# Side-chain swaps in a nanobody directed at a Klebsiella glycosyltransferase

The target was a glycosyltransferase from Klebsiella, possibly a single domain of the enzyme: MHYHRFYFKQVLGDEMTTSTDIKSTPSLAIVVPCYNEQEAFPFCLEKLSNVLNSLIARNKINNNSYLLFVDDGSRDNTWAQIKDASTAYHYVRGIKLSR

The starting binder was a nanobody, numbered here sequentially along its chain: QVQLVESGGGPVEAGGSLRLSCAASGRLGVNFQMAWFRQAPGKEREFLSVLQLFGSGSSIADSVKGRFTMSRDPAKITVYLQMNGLKPEDTAVYYCAAVNSYNGRLNVDPSEYDDWGQGTQVTVSS

Modelled complex:
């Protein structure tokens, strides 16, 4: 039954799924607003990285998933930490809001 | 691509201890694994230990369980191998290796690792 159900979806409404069978696994973006969080940022990064790793390993989300840290005009080292993390980890992104 | 730099090797007397370090840099994935291997003269590379940088997964080879302990410092992107009760048969070049693994499994075969350090010599005298 699994083969027949899968095949019908590929022929009738879905594309033929032969070698690129990843279409049912979504990507996740975790968006984290930040303001003067230099003390918390390392722990937040570690905790969220553990969450992404666990979800990817269990096939709940795909490996295009990422963390997006949004700096809302921090005056401490928060933005520098975000930039450094985005350089070290390909799944980490950051934007700095203009105020 | 990831660069790995080992340190902490050297001569030590039997029964002694050493702590090896391996610092990683480059563009790491969230499923990044780091492992220790060793190679004695004339032998194949031997798996010692592996852990996930982010997560709770770890494994250690039975041959060194109880004497060797692997640990990590994610803030420094560094792993350590604490080696206690060293014996002359522990004499080898010790290698750090790394891979971005997306299958959730801990990799124990050298062929599964993409990046390798230069190695650090450990010599245990009797």
């Amino acid at each position: 039954m699994h083969y027949h159900r899968f095949y019908f979806k590929q022929v009738l409404g879905d594309e033929m799924t032969t070698s690129t069978d990843i279409k049912s696994t979504p990507s996740l973006a975790i968006v984290v607003p930040c303001y003067n969080e230099q003390e918390a940022f390392p722990f937040c990064l570690e905790k969220l990285s553990n969450v992404l790793n666990s979800l990817i390993a269990r096939n709940k989300i795909n490996n295009n998933s990422y963390l997006l840290f949004v700096d809302d005009g921090s005056r401490d080292n928060t933005w520098a930490q975000i930039k450094d993390a985005s350089t070290a980890y390909h799944y980490v992104r950051g934007i700095k809001l203009s105020r | 691509q990831v660069q790995l730099v080992e340190s902490g090797g050297g001569p030590v007397e039997a029964g002694g201890s050493l702590r090896l370090s391996c610092a990683a840099s480059g563009r790491l994935g969230v499923n990044f694994q780091m492992a220790w291997f060793r190679q004695a003269p004339g032998k194949e590379r031997e798996f010692l230990s592996v852990l996930q940088l982010f997560g709770s997964g770890s494994s250690i080879a039975d041959s060194v369980k109880g004497r060797f302990t692997m640990s990590r410092d994610p803030a420094k992107i560094t792993v350590y191998l604490q080696m206690n009760g060293l014996k002359p048969e522990d004499t080898a070049v010790y290698y750090c290796a790394a891979v971005n693994s997306y299958n959730g499994r801990l990799n124990v075969d050298p062929s599964e690792y993409d990046d390798w350090g230069q190695g650090t010599q450990v010599t245990v005298s009797s």

All structures and effects on binding described here were predicted by computation, not measured.

1. The first variant, G26V+F54D, was a far poorer predicted binder than the starting design, which remained the template. In the template, G26 of the binder's CDR1 loop grazed target T87 and A88. F54 of CDR2 lay against target E46, S49, N50 and Y89, and its backbone formed a hydrogen bond to target N53. The variant could not be placed reliably on the target. An aspartate at 54 would remove a broad nonpolar surface and bring a negative charge near E46, while valine would restrict a backbone that glycine had left flexible. Either swap could have been responsible.

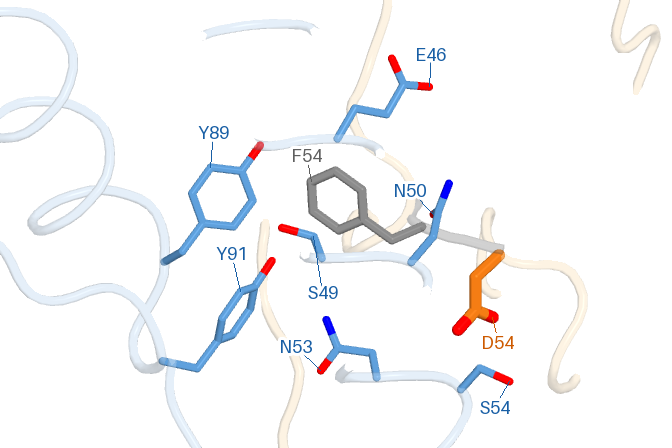
F54D near target E46, S49, N50, N53 and Y89, with the old side chain in gray, the new one in orange and target residues in blue. Here and below, any dashes link polar atoms that lie close in one sampled model; the description keeps to bonds found in a majority of the models.

2. N107S, in CDR3, was predicted to be neutral. Neither asparagine nor serine made lasting contact with the target, so this exchange of small polar side chains apparently had little to gain or lose. The template was unchanged.

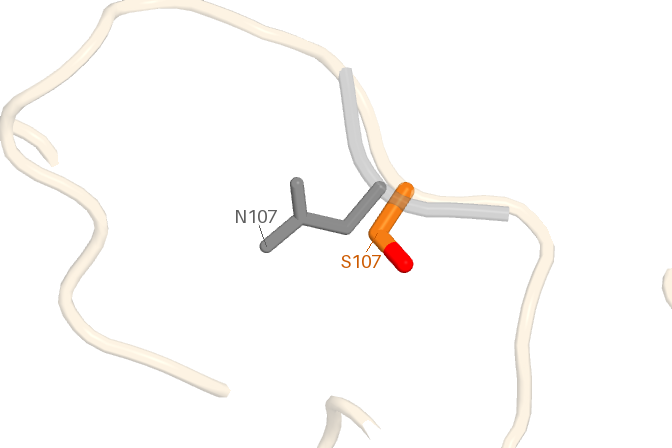
N107S, with no target residue near enough to be drawn.

3. With G26T alone, the nanobody was expected to be a weaker binder, and the swap was not kept. Threonine rested against target T87, which glycine had only brushed. New hydrogen bonds also appeared, between the backbones of binder R27 and target A88 and from the backbone of binder P74 to target Y89. These gains did not explain the outcome. One possibility is that a side chain branched close to the backbone, as in both threonine and valine, disfavored the loop shape that glycine allowed.

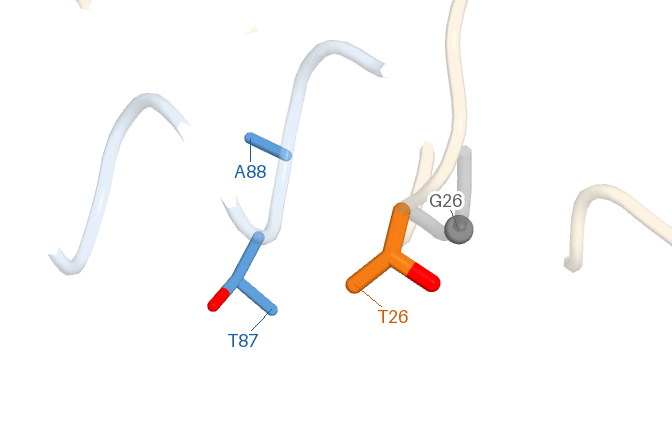
G26T beside target T87 and A88.

4. F54L gave a better predicted binder and became the template. Leucine kept the contacts with target S49 and Y89 and reached L45, but gave up those with E46 and N50, along with the backbone hydrogen bond to N53. Elsewhere, binder N31 settled against target N53, binder V30 left target S49, and the backbone of binder G55 lost its hydrogen bond to target N50. Leucine preserved the nonpolar character of the position, and its fit between the target's helical L45 and loop residue Y89 may have outweighed the losses.

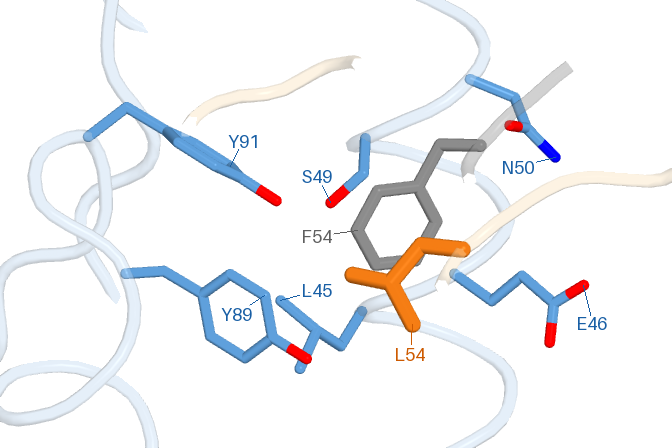
F54L among target L45, E46, S49, N50, Y89 and Y91.

5. The pair G29R+G55R was predicted to be strongly deleterious and was discarded. Binder G29, in CDR1, had skimmed target Y89, H90 and Y91, while G55, in CDR2, had lain at the edge of E46 and N50. With both arginines present, no dependable arrangement of the complex emerged, so no new contacts could be assigned. A glycine close to a partner's surface may leave little room for a long, charged replacement, although the two positions were not tested separately.

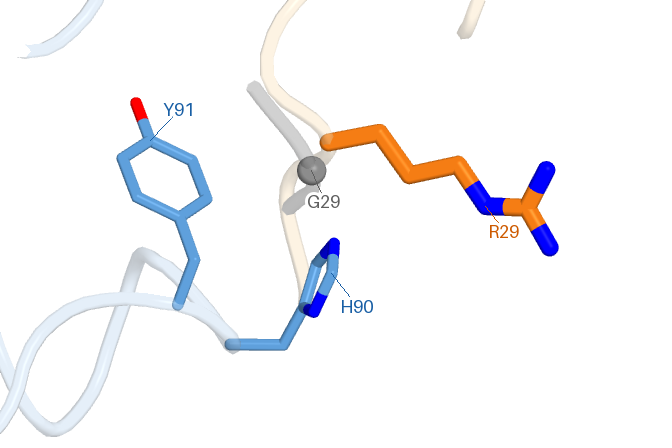
G29R next to target H90 and Y91.

6. V30F+N100Q was expected to be a stronger binder, and both swaps passed into the template. In CDR1, V30 had touched target L52, N53 and Y91. Phenylalanine kept L52 and Y91, left N53, and extended to I56, N63 and S65, spanning the helix and the neighboring loop residues. Binder N31 gained hydrogen bonds to target N53 involving the backbone of each residue, and binder L54 shifted from target L45 to E46. Position 100, in CDR3, had no persistent contact before or after. The ring's fuller coverage of a largely nonpolar patch was the likelier source of the gain, but a contribution from N100Q could not be excluded.

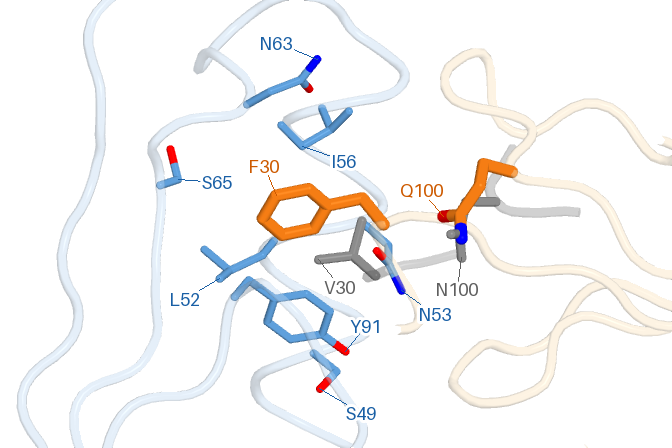
V30F+N100Q, with target S49, L52, N53, I56, N63, S65 and Y91.

7. N103D left predicted binding about the same and was not adopted. Both the amide and the similarly sized carboxylate at this CDR3 position only grazed target A57. The added negative charge probably stayed exposed to solvent, where it would matter little.

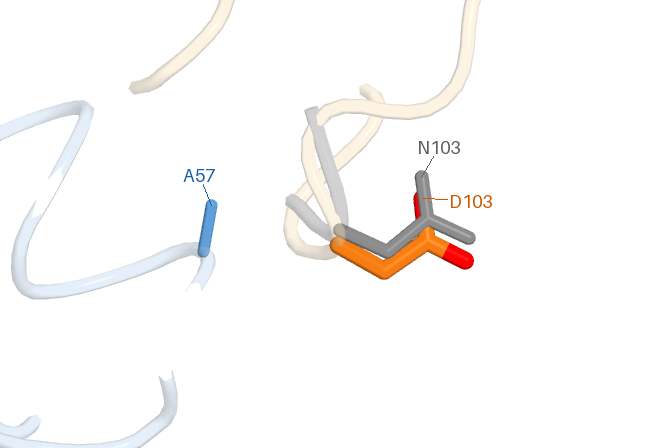
N103D near target A57.

8. The variant G26K+G104R was a much poorer predicted binder, and the template stood. The binder's glycines had made only glancing contact, G26 with target T87 and A88, and G104 of CDR3 with target A57. The variant's position on the target was too uncertain to interpret. The result was consistent with a preference for glycine at 26, but the bulk or charge of arginine at 104 could also have caused it.

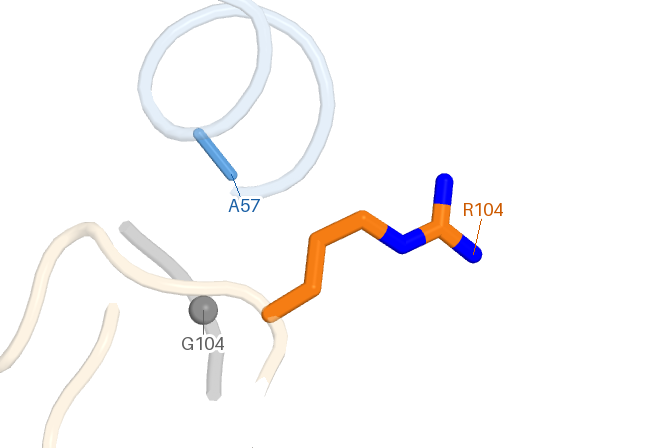
G104R near target A57, with the variant superimposed on the template's pose.

9. G55Q+S56P, which altered adjacent CDR2 residues, was predicted to be highly deleterious. Glutamine made contact with target N50 and N53 and formed a hydrogen bond to N53, whereas glycine had merely brushed N50. Proline, like the serine before it, scarcely met N50. However, binder L54 lost a backbone hydrogen bond to target N53 that it made in the current template, and binder Y102 lost contact with target I56. Removing a glycine and adding a proline both restrict a backbone, and may together have reshaped the loop at a cost the new bond could not repay. Neither swap was retained.

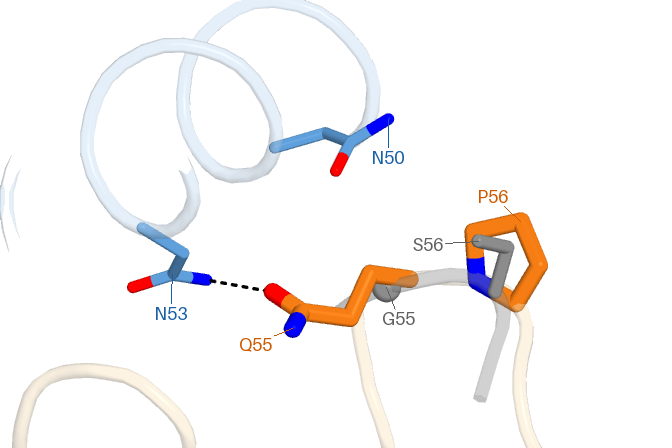
G55Q+S56P facing target N50 and N53.

10. Combining F30M+G55D+Y102K produced what was expected to be a far weaker binder, so the template was kept. Methionine held target L52, I56 and Y91 and touched N53, but missed N63 and S65, which the ring had reached. Aspartate at 55 lay marginally against target N50 and the like-charged E46. Lysine at 102, in CDR3, did not maintain the tyrosine's contacts with target I56 and N63. Binder N31 also lost its close fit against target N53 and exchanged the backbone-mediated hydrogen bonds for a side-chain one. Poorer filling at 30 and repulsion at 55 were both plausible causes.

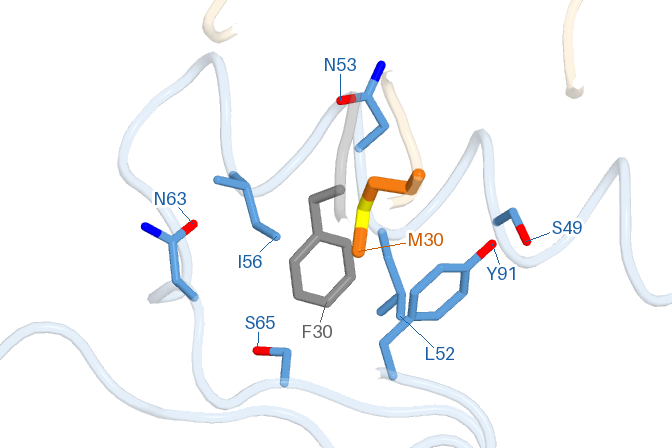
F30M among target L52, N53, I56, N63, S65 and Y91.

11. L54F+S58T+Y102V was predicted to be beneficial and became the template. The restored phenylalanine kept leucine's contacts with target E46, S49 and Y89 and the backbone hydrogen bond to N53, and it added L45. Position 58, in CDR2, stayed clear of the target. Valine at 102 relinquished the tyrosine's contacts with target I56 and N63, which were evidently dispensable in this combination. Since leucine had been preferred at 54 in variant 4, the ring could not simply be called superior. Its value may have depended on the surrounding residues, now including F30, or the other swaps may have supplied the gain.

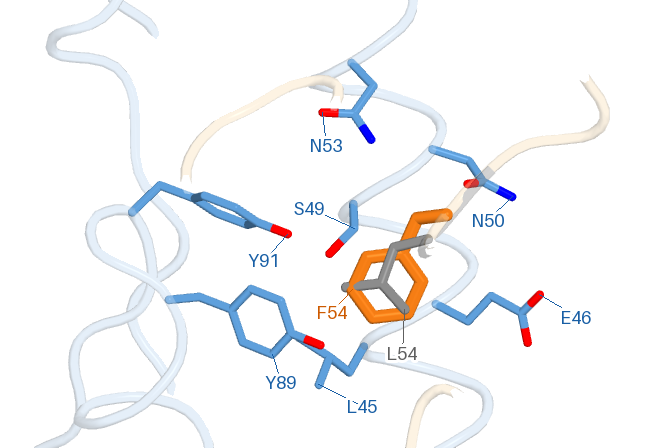
L54F with target L45, E46, S49, N50, N53, Y89 and Y91.

12. L53W, in CDR2, yielded a poorer predicted binder and was set aside. Leucine had rested against target Y89. Tryptophan did so too and added a hydrogen bond to it, while binder I77, in the framework, gained contact with target A88. The adjacent binder residue F54, however, lost its backbone hydrogen bond to target N53. The bulky indole may have nudged CDR2 away from its preferred seat along the helix.

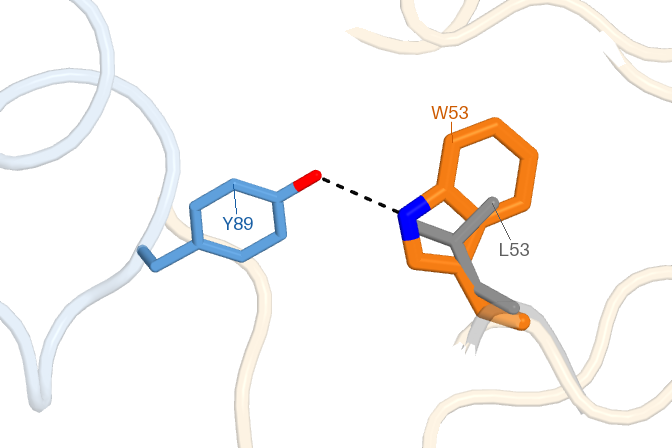
L53W beside target Y89.

13. On its own, F30I was predicted to be severely deleterious, and phenylalanine stayed. The template's ring touched target L52, I56, N63, S65, H90 and Y91. Isoleucine kept L52, I56 and Y91 and picked up N53, but lost N63, S65 and H90. Binder N31 lost its snug contact with target N53 and its hydrogen bond to that residue's backbone, and binder L53 parted from target Y89. This single swap showed that nonpolar character alone was insufficient at 30. The ring's breadth probably both filled the site and positioned its neighbors.

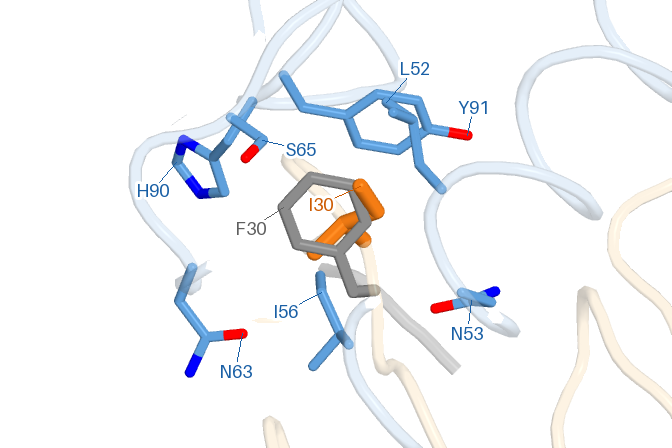
F30I among target L52, N53, I56, N63, S65, H90 and Y91.

14. The variant L28F+F30L+N103A was expected to be a much weaker binder and did not replace the template. At 28, in CDR1, phenylalanine preserved leucine's backbone hydrogen bonds with target A88 and H90 and its contact with Y89. Leucine at 30 retained target L52, I56, S65 and Y91 but not N63 or H90, and alanine at 103 lost a faint contact with A57. Binder N31 and L53 suffered the same losses as with F30I. That resemblance pointed to the missing ring at 30, without clearing the other swaps.

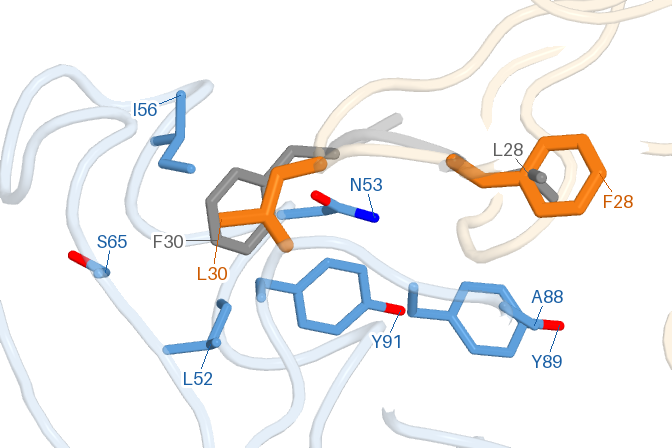
F30L and L28F with target L52, N53, I56, S65, A88, Y89 and Y91.

15. N31Q+Q100T was a far poorer predicted binder, and neither swap was kept. Glutamine at 31, in CDR1, reproduced the asparagine's hydrogen bonds and contact with target N53 and also reached A57. Threonine at 100 lost only the slight contacts that Q100 made with target N63 and H90 in this template. These small differences did not account for so large an effect. Strain from the longer amide, or a change in CDR3 shape, remained conjecture.

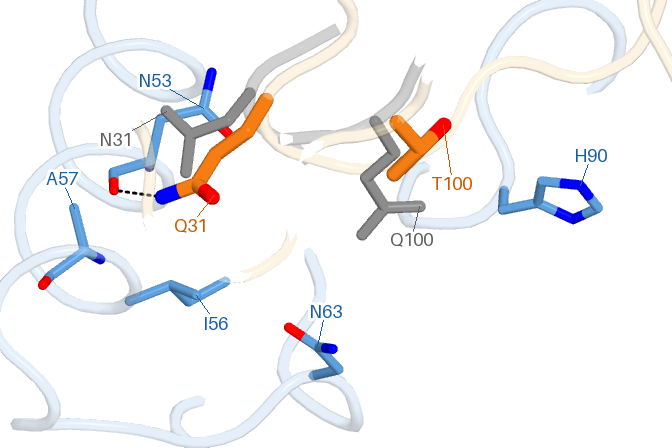
N31Q+Q100T with target N53, I56, A57, N63 and H90.

16. L28E+G29Y+N31F, all within CDR1, was predicted to be strongly deleterious and was not carried forward. In the template, L28 lay against target Y89 and paired its backbone with A88 and H90, G29 skimmed H90 and Y91, and N31 was hydrogen-bonded to N53. No trustworthy model of the variant complex was obtained. The swaps put a charge in place of a nonpolar contact, added bulk where there had been no side chain, and removed a hydrogen-bonding amide. Any of these could have unseated the loop.

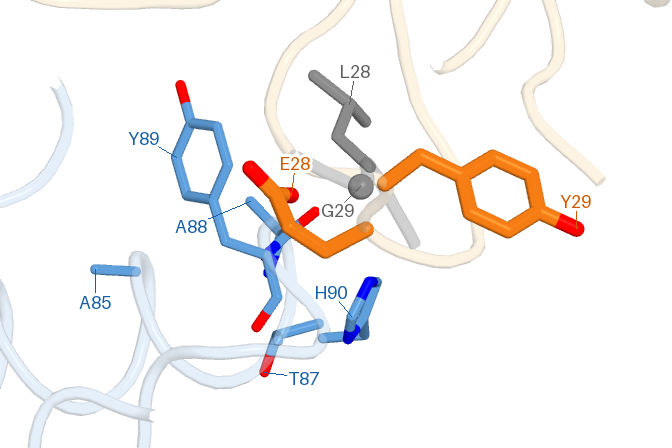
L28E and G29Y near target A85, T87, A88, Y89 and H90, with the variant superimposed on the template's pose.

The best design was variant 11, a far better predicted binder than the starting nanobody, with a confidently modelled interface. It differed from the start by V30F+S58T+N100Q+Y102V, position 54 having returned to phenylalanine.

Its sequence was: QVQLVESGGGPVEAGGSLRLSCAASGRLGFNFQMAWFRQAPGKEREFLSVLQLFGSGTSIADSVKGRFTMSRDPAKITVYLQMNGLKPEDTAVYYCAAVQSVNGRLNVDPSEYDDWGQGTQVTVSS

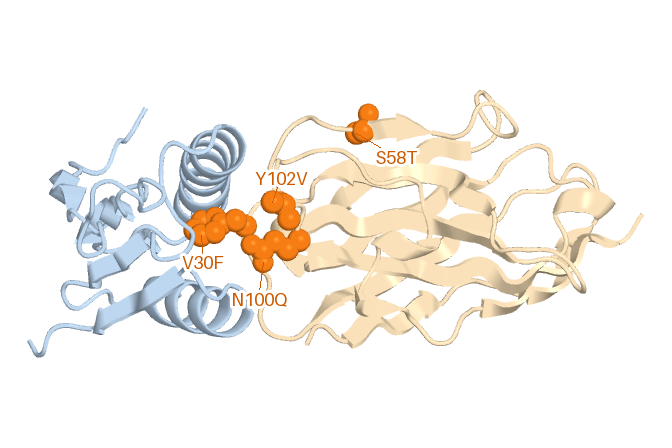
The final complex, with the target in pale blue, the binder in pale orange and side chains that differ from the start as orange spheres.

For this target, the predictions favored an interface carried mainly by CDR1 and CDR2. The clearest preference was for phenylalanine at binder position 30, covering target L52, I56, N63, S65, H90 and Y91. Position 54 suited a large nonpolar side chain, leucine or phenylalanine according to context, near target L45, S49 and Y89. Binder L28, L53 and I77 also gathered around target Y89, with leucine preferred to tryptophan at 53. The polar anchors were the backbone of binder L28 with target A88 and H90, binder N31 and the F54 backbone with target N53, and binder R27, which lay against target H90 and bonded to the backbone of S86. Framework R72 added a salt bridge to target E46.

The predictions disfavored aliphatic side chains in place of the ring at 30, and favored keeping glycine at 26. Variants that replaced the glycines at 29, 55 or 104, replaced N31, or put an acid at 28 or 54 also fared badly, though always alongside other swaps. The modest changes N103D and N107S made little difference. An extra hydrogen bond was no assurance of stronger predicted binding, particularly when an existing backbone bond to target N53 was lost.